Sequence changes in a minibinder against a Chryseobacterium cupin domain-containing protein

The target was a cupin domain-containing protein from Chryseobacterium, possibly a single domain of it. The site comprised an exposed strand edge, the loop following it and a segment near the C-terminus. All structures and binding outcomes described here were computed, and none was measured.

Target sequence: MTLLKTTKSWDGTVYPAYPTTQPEISVLKIAVPPNKALDWHKHPVINAAYVEKGEIQVERKEDGKTQWIRKGEVLPEMVNMGHRGKTGDKGVTFIVFYSGTPDTPLSEPVK

Starting binder, 71 residues: GIIKRLEPGVYEYEDDNGNKYIVTITFDEEDNLYLVDVLKVSDGSEISVYIESGDITDEEIVRAAIEMVQS

Folding the sequences together gives this model.
């Protein structure tokens, strides 16, 4: 079963090319408590999130466009675009695969 | 479970079975995430987990980290 095969993030934007420098893969297990609107942030690296438990809504800052991700689904997350997660009563636990480099942070705050 | 603050960013959690955990919260400024270390007092085992940044209290962070470690 294919969980994700895409050239685009969830909002329809085509992903940038992979870096040509030293790759560094990071895989993080992350939780968010129930009923939270998280801080705005952006990812400078291509990443995808698998939801292991619960569900989360991703909101794009620019225009408020949203996408739900639920247990067992994979979200192709945006690159260099401001967004935040919002949780309902279940909260969420997800695993994120980041395709980055040693010189690039996984996440940056957005004002 | 009962949460007791030991010092800033460091908590003791006691579950309903009497198991005690030392929970240490550090903000990872490079990656914009809470890094939470959970030490089980009885055997010294330690697991680190991440919590998303946001308007989240230390108590909520402790409970979320314990839930993820115990699941």
């Amino acid at each position: 079963m294919t969980l994700l095969k895409t050239t685009k993030s969830w909002d329809g934007t085509v992903y940038p090319a992979y870096p040509t420098t030293q790759p560094e893969i990071s895989v993080l297990k992350i939780a968010v408590p129930p009923n939270k609107a998280l801080d705005w942030h952006k990812h400078p690296v291509i990443n995808a999130a698998y939801v292991e438990k619960g569900e989360i809504q991703v909101e794009r800052k620019e225009d408020g466009k949203t996408q739900w991700i639920r247990k067992g689904e994979v979200l192709p997350e945006m690159v260099n675009m401001g967004h935040r997660g919002k949780t309902g009563d279940k909260g969420v636990t997800f695993i994120v695969f980041y395709s980055g480099t040693p010189d690039t942070p996984l996440s940056e705050p957005v004002k | 479970g009962i949460i007791k603050r030991l010092e800033p960013g460091v908590y003791e959690y006691e579950d309903d079975n009497g198991n005690k955990y030392i929970v240490t919260i550090t903000f990872d400024e490079e990656d914009n995430l809470y890094l939470v270390d959970v030490l089980k007092v009885s055997d010294g085992s330690e697991i680190s987990v991440y919590i998303e940044s946001g308007d989240i209290t230390d108590e909520e962070i402790v409970r979320a980290a314990i839930e993820m470690v115990q699941s």

In the starting model, binder Tyr50 and Glu52 formed backbone hydrogen bonds with target Ala31, and binder Ser53 formed one with target Asp39. Binder Asp31 and Asn32 lay against target Leu106 and Ser107, while the binder's helix supplied salt bridges to target Lys36 and Lys53. Each candidate was made from, and compared with, the running best, initially this design.

Candidate 1. N32F outperformed the starting design in silico by a wide margin and became the running best. On the binder's fourth strand, Asn32 had packed only against target Ser107, whereas phenylalanine also reached Asp39, His41, Glu108 and Pro109. The broad ring probably helped by covering surface that the small amide had left exposed.

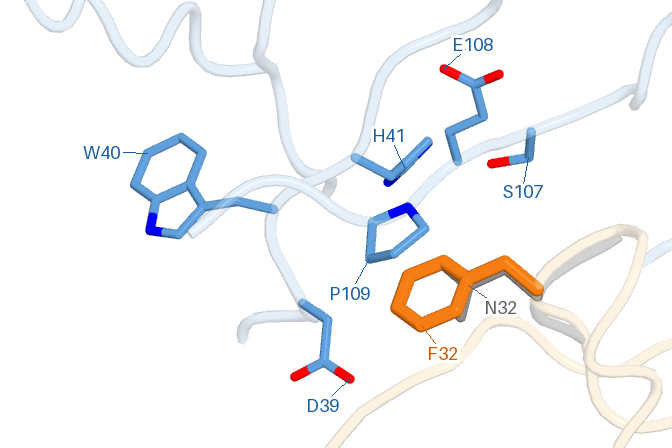
N32F beside target Asp39, Trp40, His41 and Ser107 to Pro109, with the old side chain gray, the new one orange and target residues blue. Only one of the repeated predictions is pictured each time, with dashes for its possible hydrogen bonds; the text follows the consensus of the predictions, so the two can differ.

Candidate 2. E60F+E67G+M68L underperformed severely in silico and was discarded. No reliable binding arrangement emerged. In the binder's helix, Glu60 and Glu67 had formed salt bridges with target Lys36 and Lys53, and Met68 had covered target Lys29 to Ala31 and Thr93. Both charges were removed, and glycine tends to destabilize helices, but the individual effects could not be separated.

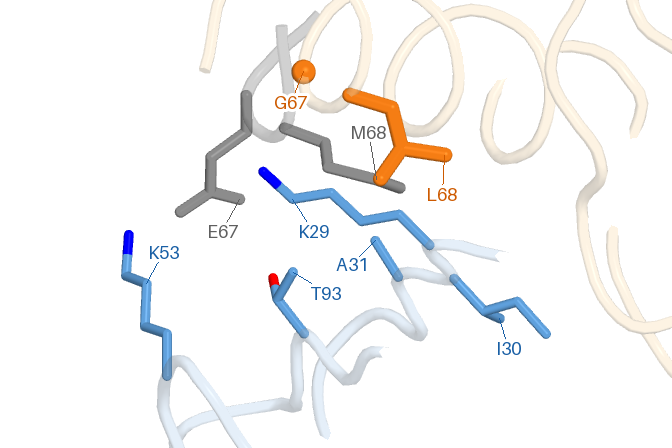
M68L and E67G near target Lys29, Ile30, Ala31, Lys53 and Thr93.

Candidate 3. Y50F+E52W also underperformed heavily in silico and was dropped. Binder Tyr50 had paired with the target strand and packed against its Leu28 and Ile30, while binder Glu52 had rested on target Ile30, Val32, Leu38 and Phe94. Tryptophan may have been too bulky there, although the variant's placement was too uncertain to show this or to clear the loss of the tyrosine hydroxyl.

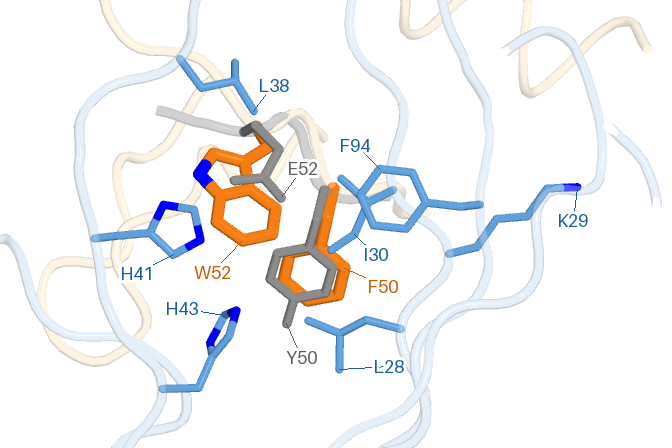
E52W and Y50F among target Leu28, Lys29, Ile30, Leu38, His41, His43 and Phe94.

Candidate 4. N19D+E52P+S53P outperformed the running best in silico and replaced it. Binder position 19 stayed off the interface. In the loop after the binder's fifth strand, Pro52 kept the packing on target Ile30, Val32 and Leu38 but gave up Phe94 and the hydrogen bond to Ala31, as proline has no backbone NH. Binder Pro53 retained the backbone bond to target Asp39. A stiffer loop and the removal of a charge from hydrophobic surroundings may together have outweighed the losses.

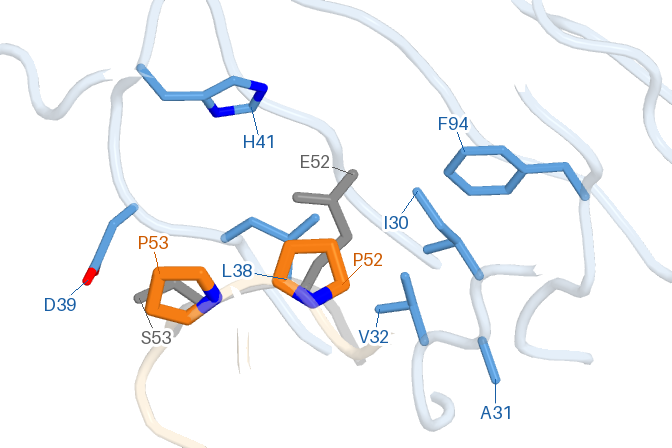
E52P and S53P with target Ile30, Ala31, Val32, Leu38, Asp39, His41 and Phe94.

Candidate 5. S45E+I56V+E60D performed about as well as the running best in silico and was not retained. Binder position 45 had no persistent contact before or after. Binder Val56 packed on target Pro33 and Lys36 as isoleucine had, and binder Asp60 preserved the Lys36 salt bridge. The shorter side chains apparently did much the same work.

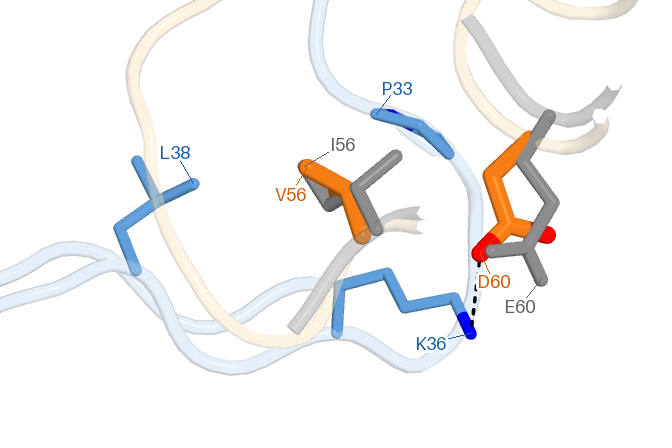
I56V and E60D beside target Pro33, Lys36 and Leu38.

Candidate 6. With V49Y+E67T, the binder outperformed the running best in silico, and both changes were kept. On the binder's fifth strand, Val49 had touched target Lys29 and Ile30, whereas tyrosine lay against Lys29 and Ala31. An aromatic face can pack well along a lysine's hydrocarbon stem, a possible source of the gain. Binder Thr67 made no lasting contact, so the salt bridge to target Lys53 was dispensable in this combination.

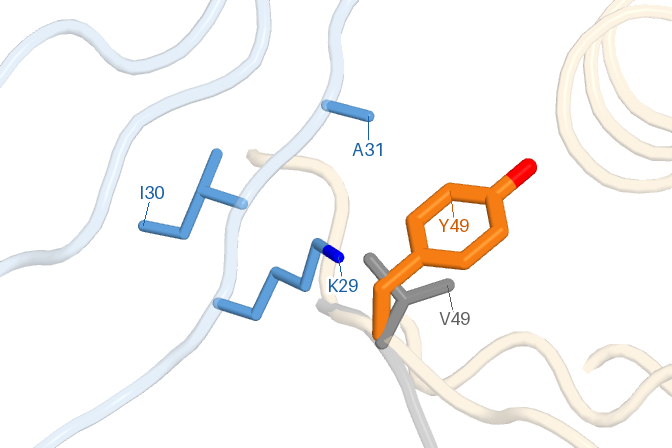
V49Y next to target Lys29, Ile30 and Ala31.

Candidate 7. F32R+P53K+E60R underperformed by a large margin in silico and was set aside. The model could not place it with confidence. Positive charges replaced the binder's ring against target His41 and Pro109, its proline against target Asp39 and its acidic partner for target Lys36. Lost packing and repulsion from that lysine were both plausible causes.

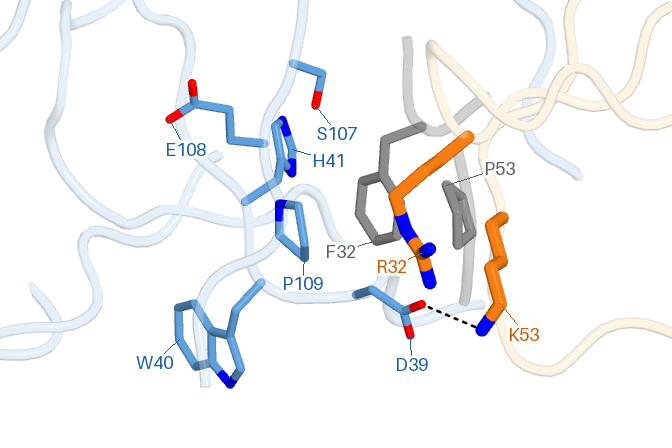
F32R and P53K with target Asp39, Trp40, His41 and Ser107 to Pro109.

Candidate 8. D15A roughly matched the running best in silico and was not adopted. Neither side chain at this position, on the binder's second strand, engaged the target steadily, consistent with the neutral result.

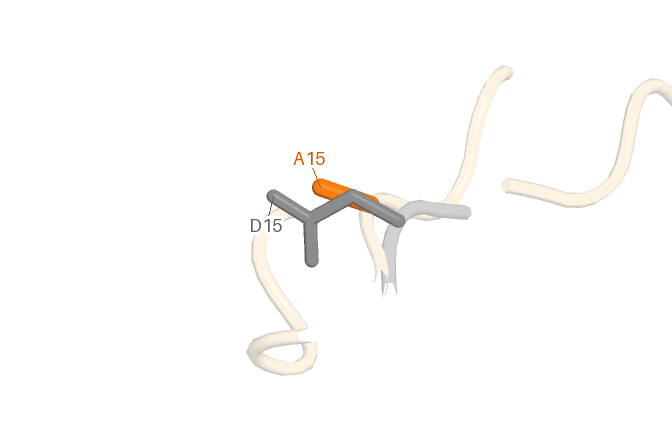
D15A, with no target residue close enough to be drawn.

Candidate 9. The single change P53A greatly underperformed in silico, so proline stayed. Binder Pro53 had packed on target Asp39 and bonded to its backbone, whereas alanine hardly reached it. Binder Phe32 also lost target His41, Ser107 and Glu108. This suggested that, in the current loop, proline helped to seat a neighbouring part of the interface as well.

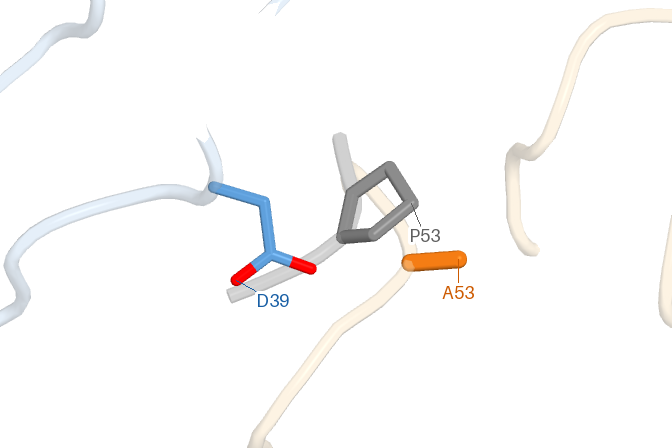
P53A beside target Asp39.

Candidate 10. G54N underperformed in silico and was rejected. The binder's loop glycine had only grazed target Ala37, Leu38 and Asp39. Asparagine added packing on Leu38, but the adjacent binder Asp55 lost its backbone hydrogen bond to target Lys36. Accommodating a side chain may have shifted the loop at a cost greater than the new contact repaid.

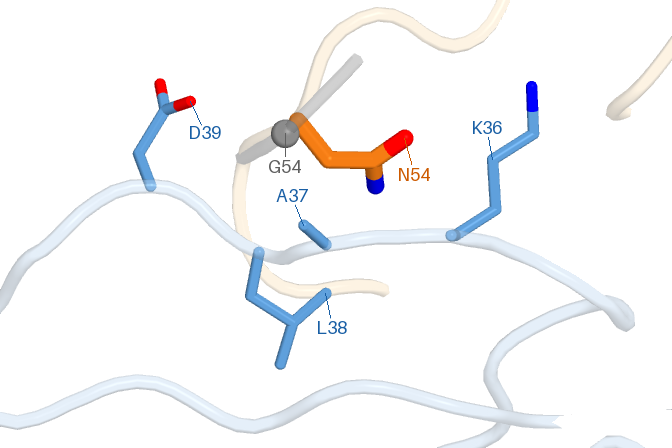
G54N near target Lys36, Ala37, Leu38 and Asp39.

Candidate 11. E30D+F32Y+Y50L likewise underperformed in silico and was not carried forward. Binder position 30 remained at the fringe of target Pro105 and Ser107. Binder Tyr32 kept the phenylalanine's packing and added a hydrogen bond to target Asp39, while binder Leu50 maintained the strand pairing and the contact with target Leu28. The contacts did not explain the decline.

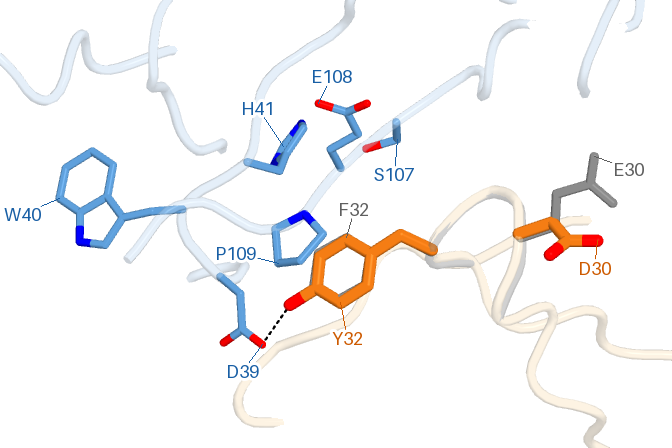
F32Y and E30D with target Asp39, Trp40, His41 and Ser107 to Pro109.

Candidate 12. For F32Y+P52V+G54N, underperformance in silico was severe, and the running best stood. No dependable complex was obtained. Binder Pro52, which had packed on target Ile30 and Leu38, gave way to a less constrained residue, alongside the asparagine already found unfavorable and a tyrosine replacing the ring against target His41. The loop changes may have compounded each other.

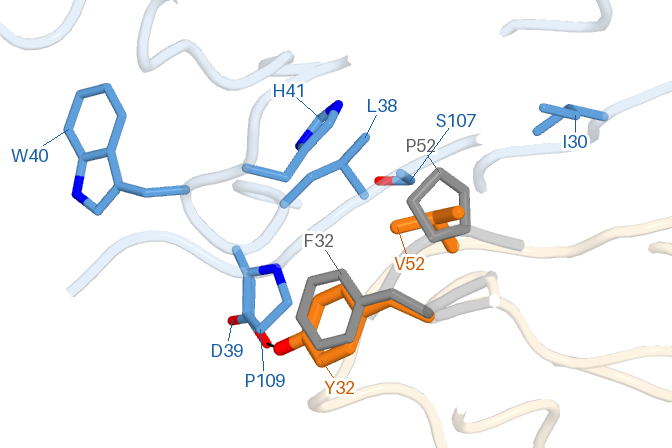
F32Y and P52V with target Ile30, Leu38, Asp39, Trp40, His41, Ser107 and Pro109.

Candidate 13. F32L+D55I fell far short, underperforming in silico, and was discarded. Its position on the target was unresolved. Leucine lacked the flat face that binder Phe32 had presented to target His41 and Ser107 to Pro109. Branched isoleucine may also have strained the loop where binder Asp55 had bonded through its backbone to target Lys36 and Ala37. Either could have been responsible.

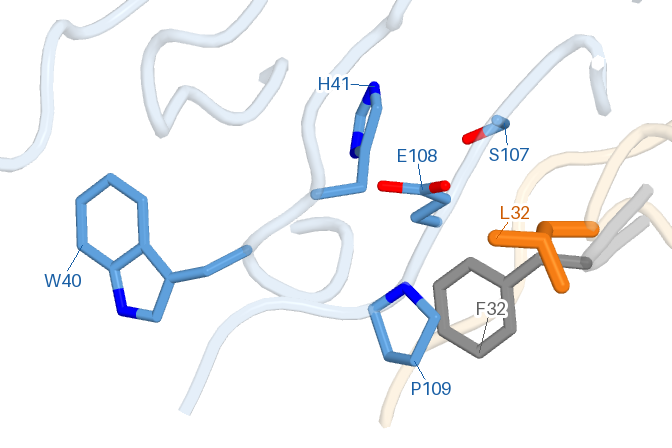
F32L, with the variant laid onto the earlier design's pose, near target Trp40, His41 and Ser107 to Pro109.

Candidate 14. D31N+M68A was about level with the running best in silico and was not kept. Like aspartate, binder Asn31 packed on target Leu106 and hydrogen-bonded to its backbone. By this stage binder Met68 only brushed target Ala31 and Thr93, as did alanine, so truncation probably had little to remove.

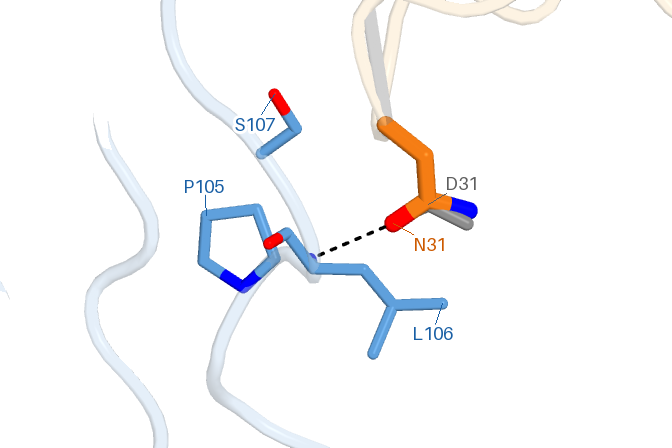
D31N beside target Pro105, Leu106 and Ser107.

Candidate 15. P52R alone underperformed drastically in silico and was rejected. Binder Pro52 had sat against target Ile30 and Leu38, but arginine held no stable target contact. A long, positively charged side chain was presumably a poor fit for this hydrophobic patch, and the proline's restraint on the loop was also gone.

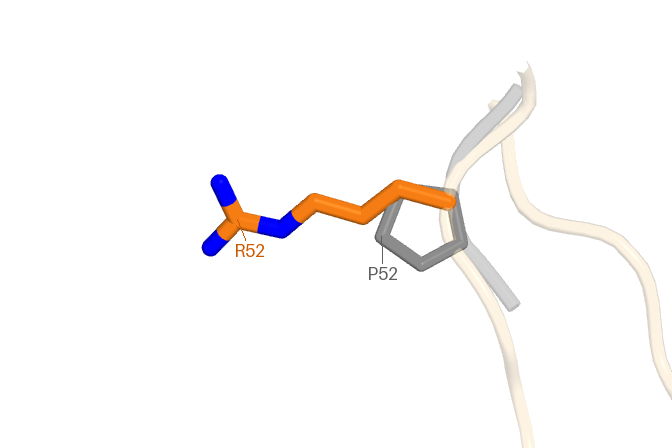
P52R, with the old binder laid onto the new pose and no target residue close enough to be drawn.

Candidate 16. I56T+E60H underperformed in silico, leaving the running best in place. Binder Thr56 still touched target Lys36 but lost the isoleucine's packing on Pro33. Binder His60 lay against Lys36 without the glutamate's salt bridge, and binder Asp55 lost its backbone bond to that lysine. The contrast with candidate 5 suggested that hydrophobicity and charge mattered more than length at these positions.

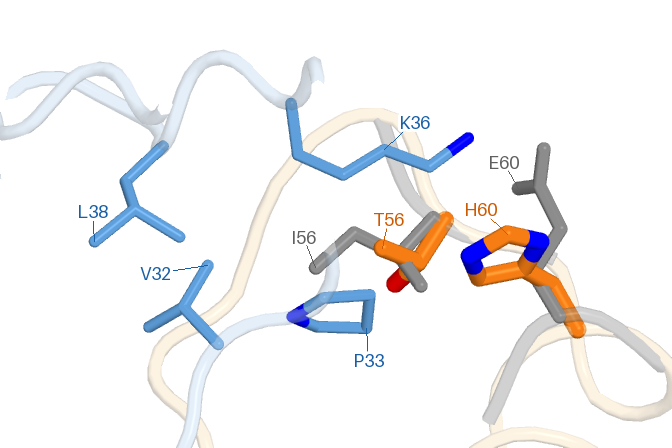
I56T and E60H near target Val32, Pro33, Lys36 and Leu38.

Candidate 17. E29K+E30F+I51V outperformed the running best in silico and took its place. Binder position 29 remained without a steady partner, and position 51 stayed marginal to target Ala31. In the binder's loop, Glu30 had scarcely met target Pro105 and Ser107, whereas phenylalanine packed on Asp103, Thr104 and Pro105. Aromatic rings often pack well on proline, making this a likely contributor, though it was not tested alone.

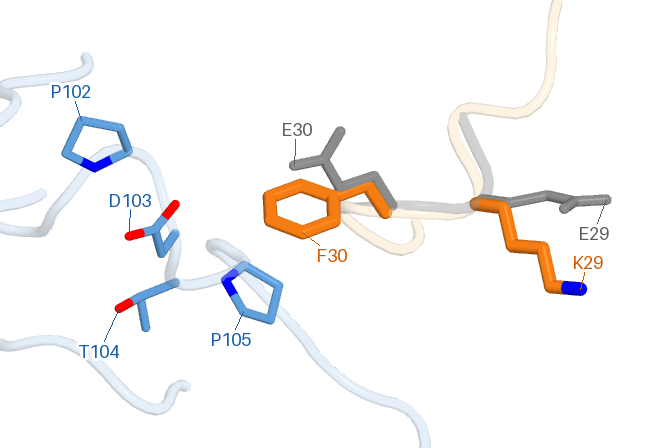
E30F and E29K with target Pro102, Asp103, Thr104 and Pro105.

Candidate 18. D31N+Y49V+I56V underperformed the new running best in silico and was dropped. Binder Asn31 and Val56 preserved their predecessors' contacts with target Leu106 and with Pro33 and Lys36, respectively. Binder Val49, however, barely reached target Lys29, where tyrosine had covered both Lys29 and Ala31. Loss of the ring was a plausible cause, although binder Pro53 also lost its packing on target Asp39.

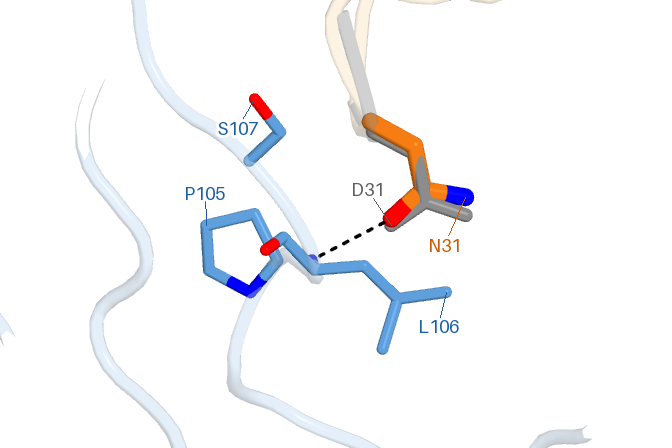
D31N with target Pro105, Leu106 and Ser107.

Candidate 19. D31N by itself made no appreciable difference in silico and was not retained. The packing and hydrogen bond with target Leu106 persisted, indicating that they did not need a negative charge. Binder Phe30 lost target Asp103 without evident cost. This result pointed to the valine substitutions as the likelier source of the preceding decline.

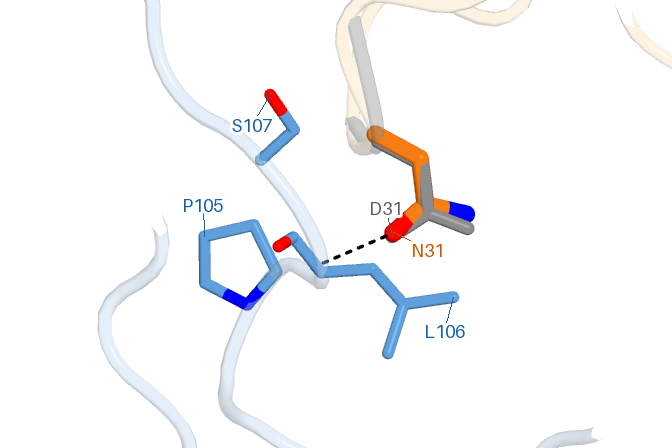
D31N alongside target Pro105, Leu106 and Ser107.

The best design overall was candidate 17, carrying N19D+E29K+E30F+N32F+V49Y+I51V+E52P+S53P+E67T. It outperformed the starting binder in silico by a wide margin, with a confidently predicted interface.

Final sequence: GIIKRLEPGVYEYEDDNGDKYIVTITFDKFDFLYLVDVLKVSDGSEISYYVPPGDITDEEIVRAAITMVQS

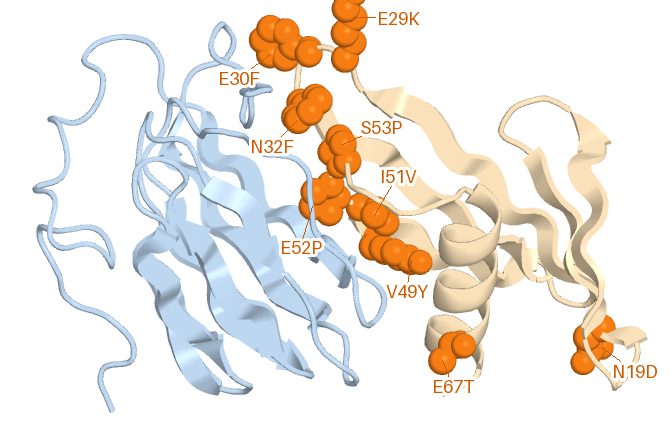
The final complex, with the target pale blue, the binder pale orange and side chains that differ from the start shown as orange spheres.

The predictions favored a binder that paired with the target's strand edge and covered the surfaces around it. Binder Tyr50 supplied backbone bonds to target Lys29 and Ala31. Single changes supported phenylalanine at binder position 32, against target His41 and Ser107 to Pro109, and a compact Pro52, Pro53, Gly54 loop against target Ile30, Val32, Leu38 and Asp39. Combined changes suggested aromatic rings at binder positions 30 and 49, facing target Pro105 and Lys29 respectively. They also pointed to a hydrophobic residue at binder position 56, against target Pro33, and an acid at 60 for target Lys36, to which binder Asp55 also bonded. Either aspartate or asparagine served at binder position 31, against target Leu106, and the salt bridge to target Lys53 appeared optional. The predictions most clearly disfavored arginine at binder position 52, alanine at 53 and asparagine at 54, and every candidate that gave up Phe32 fared worse.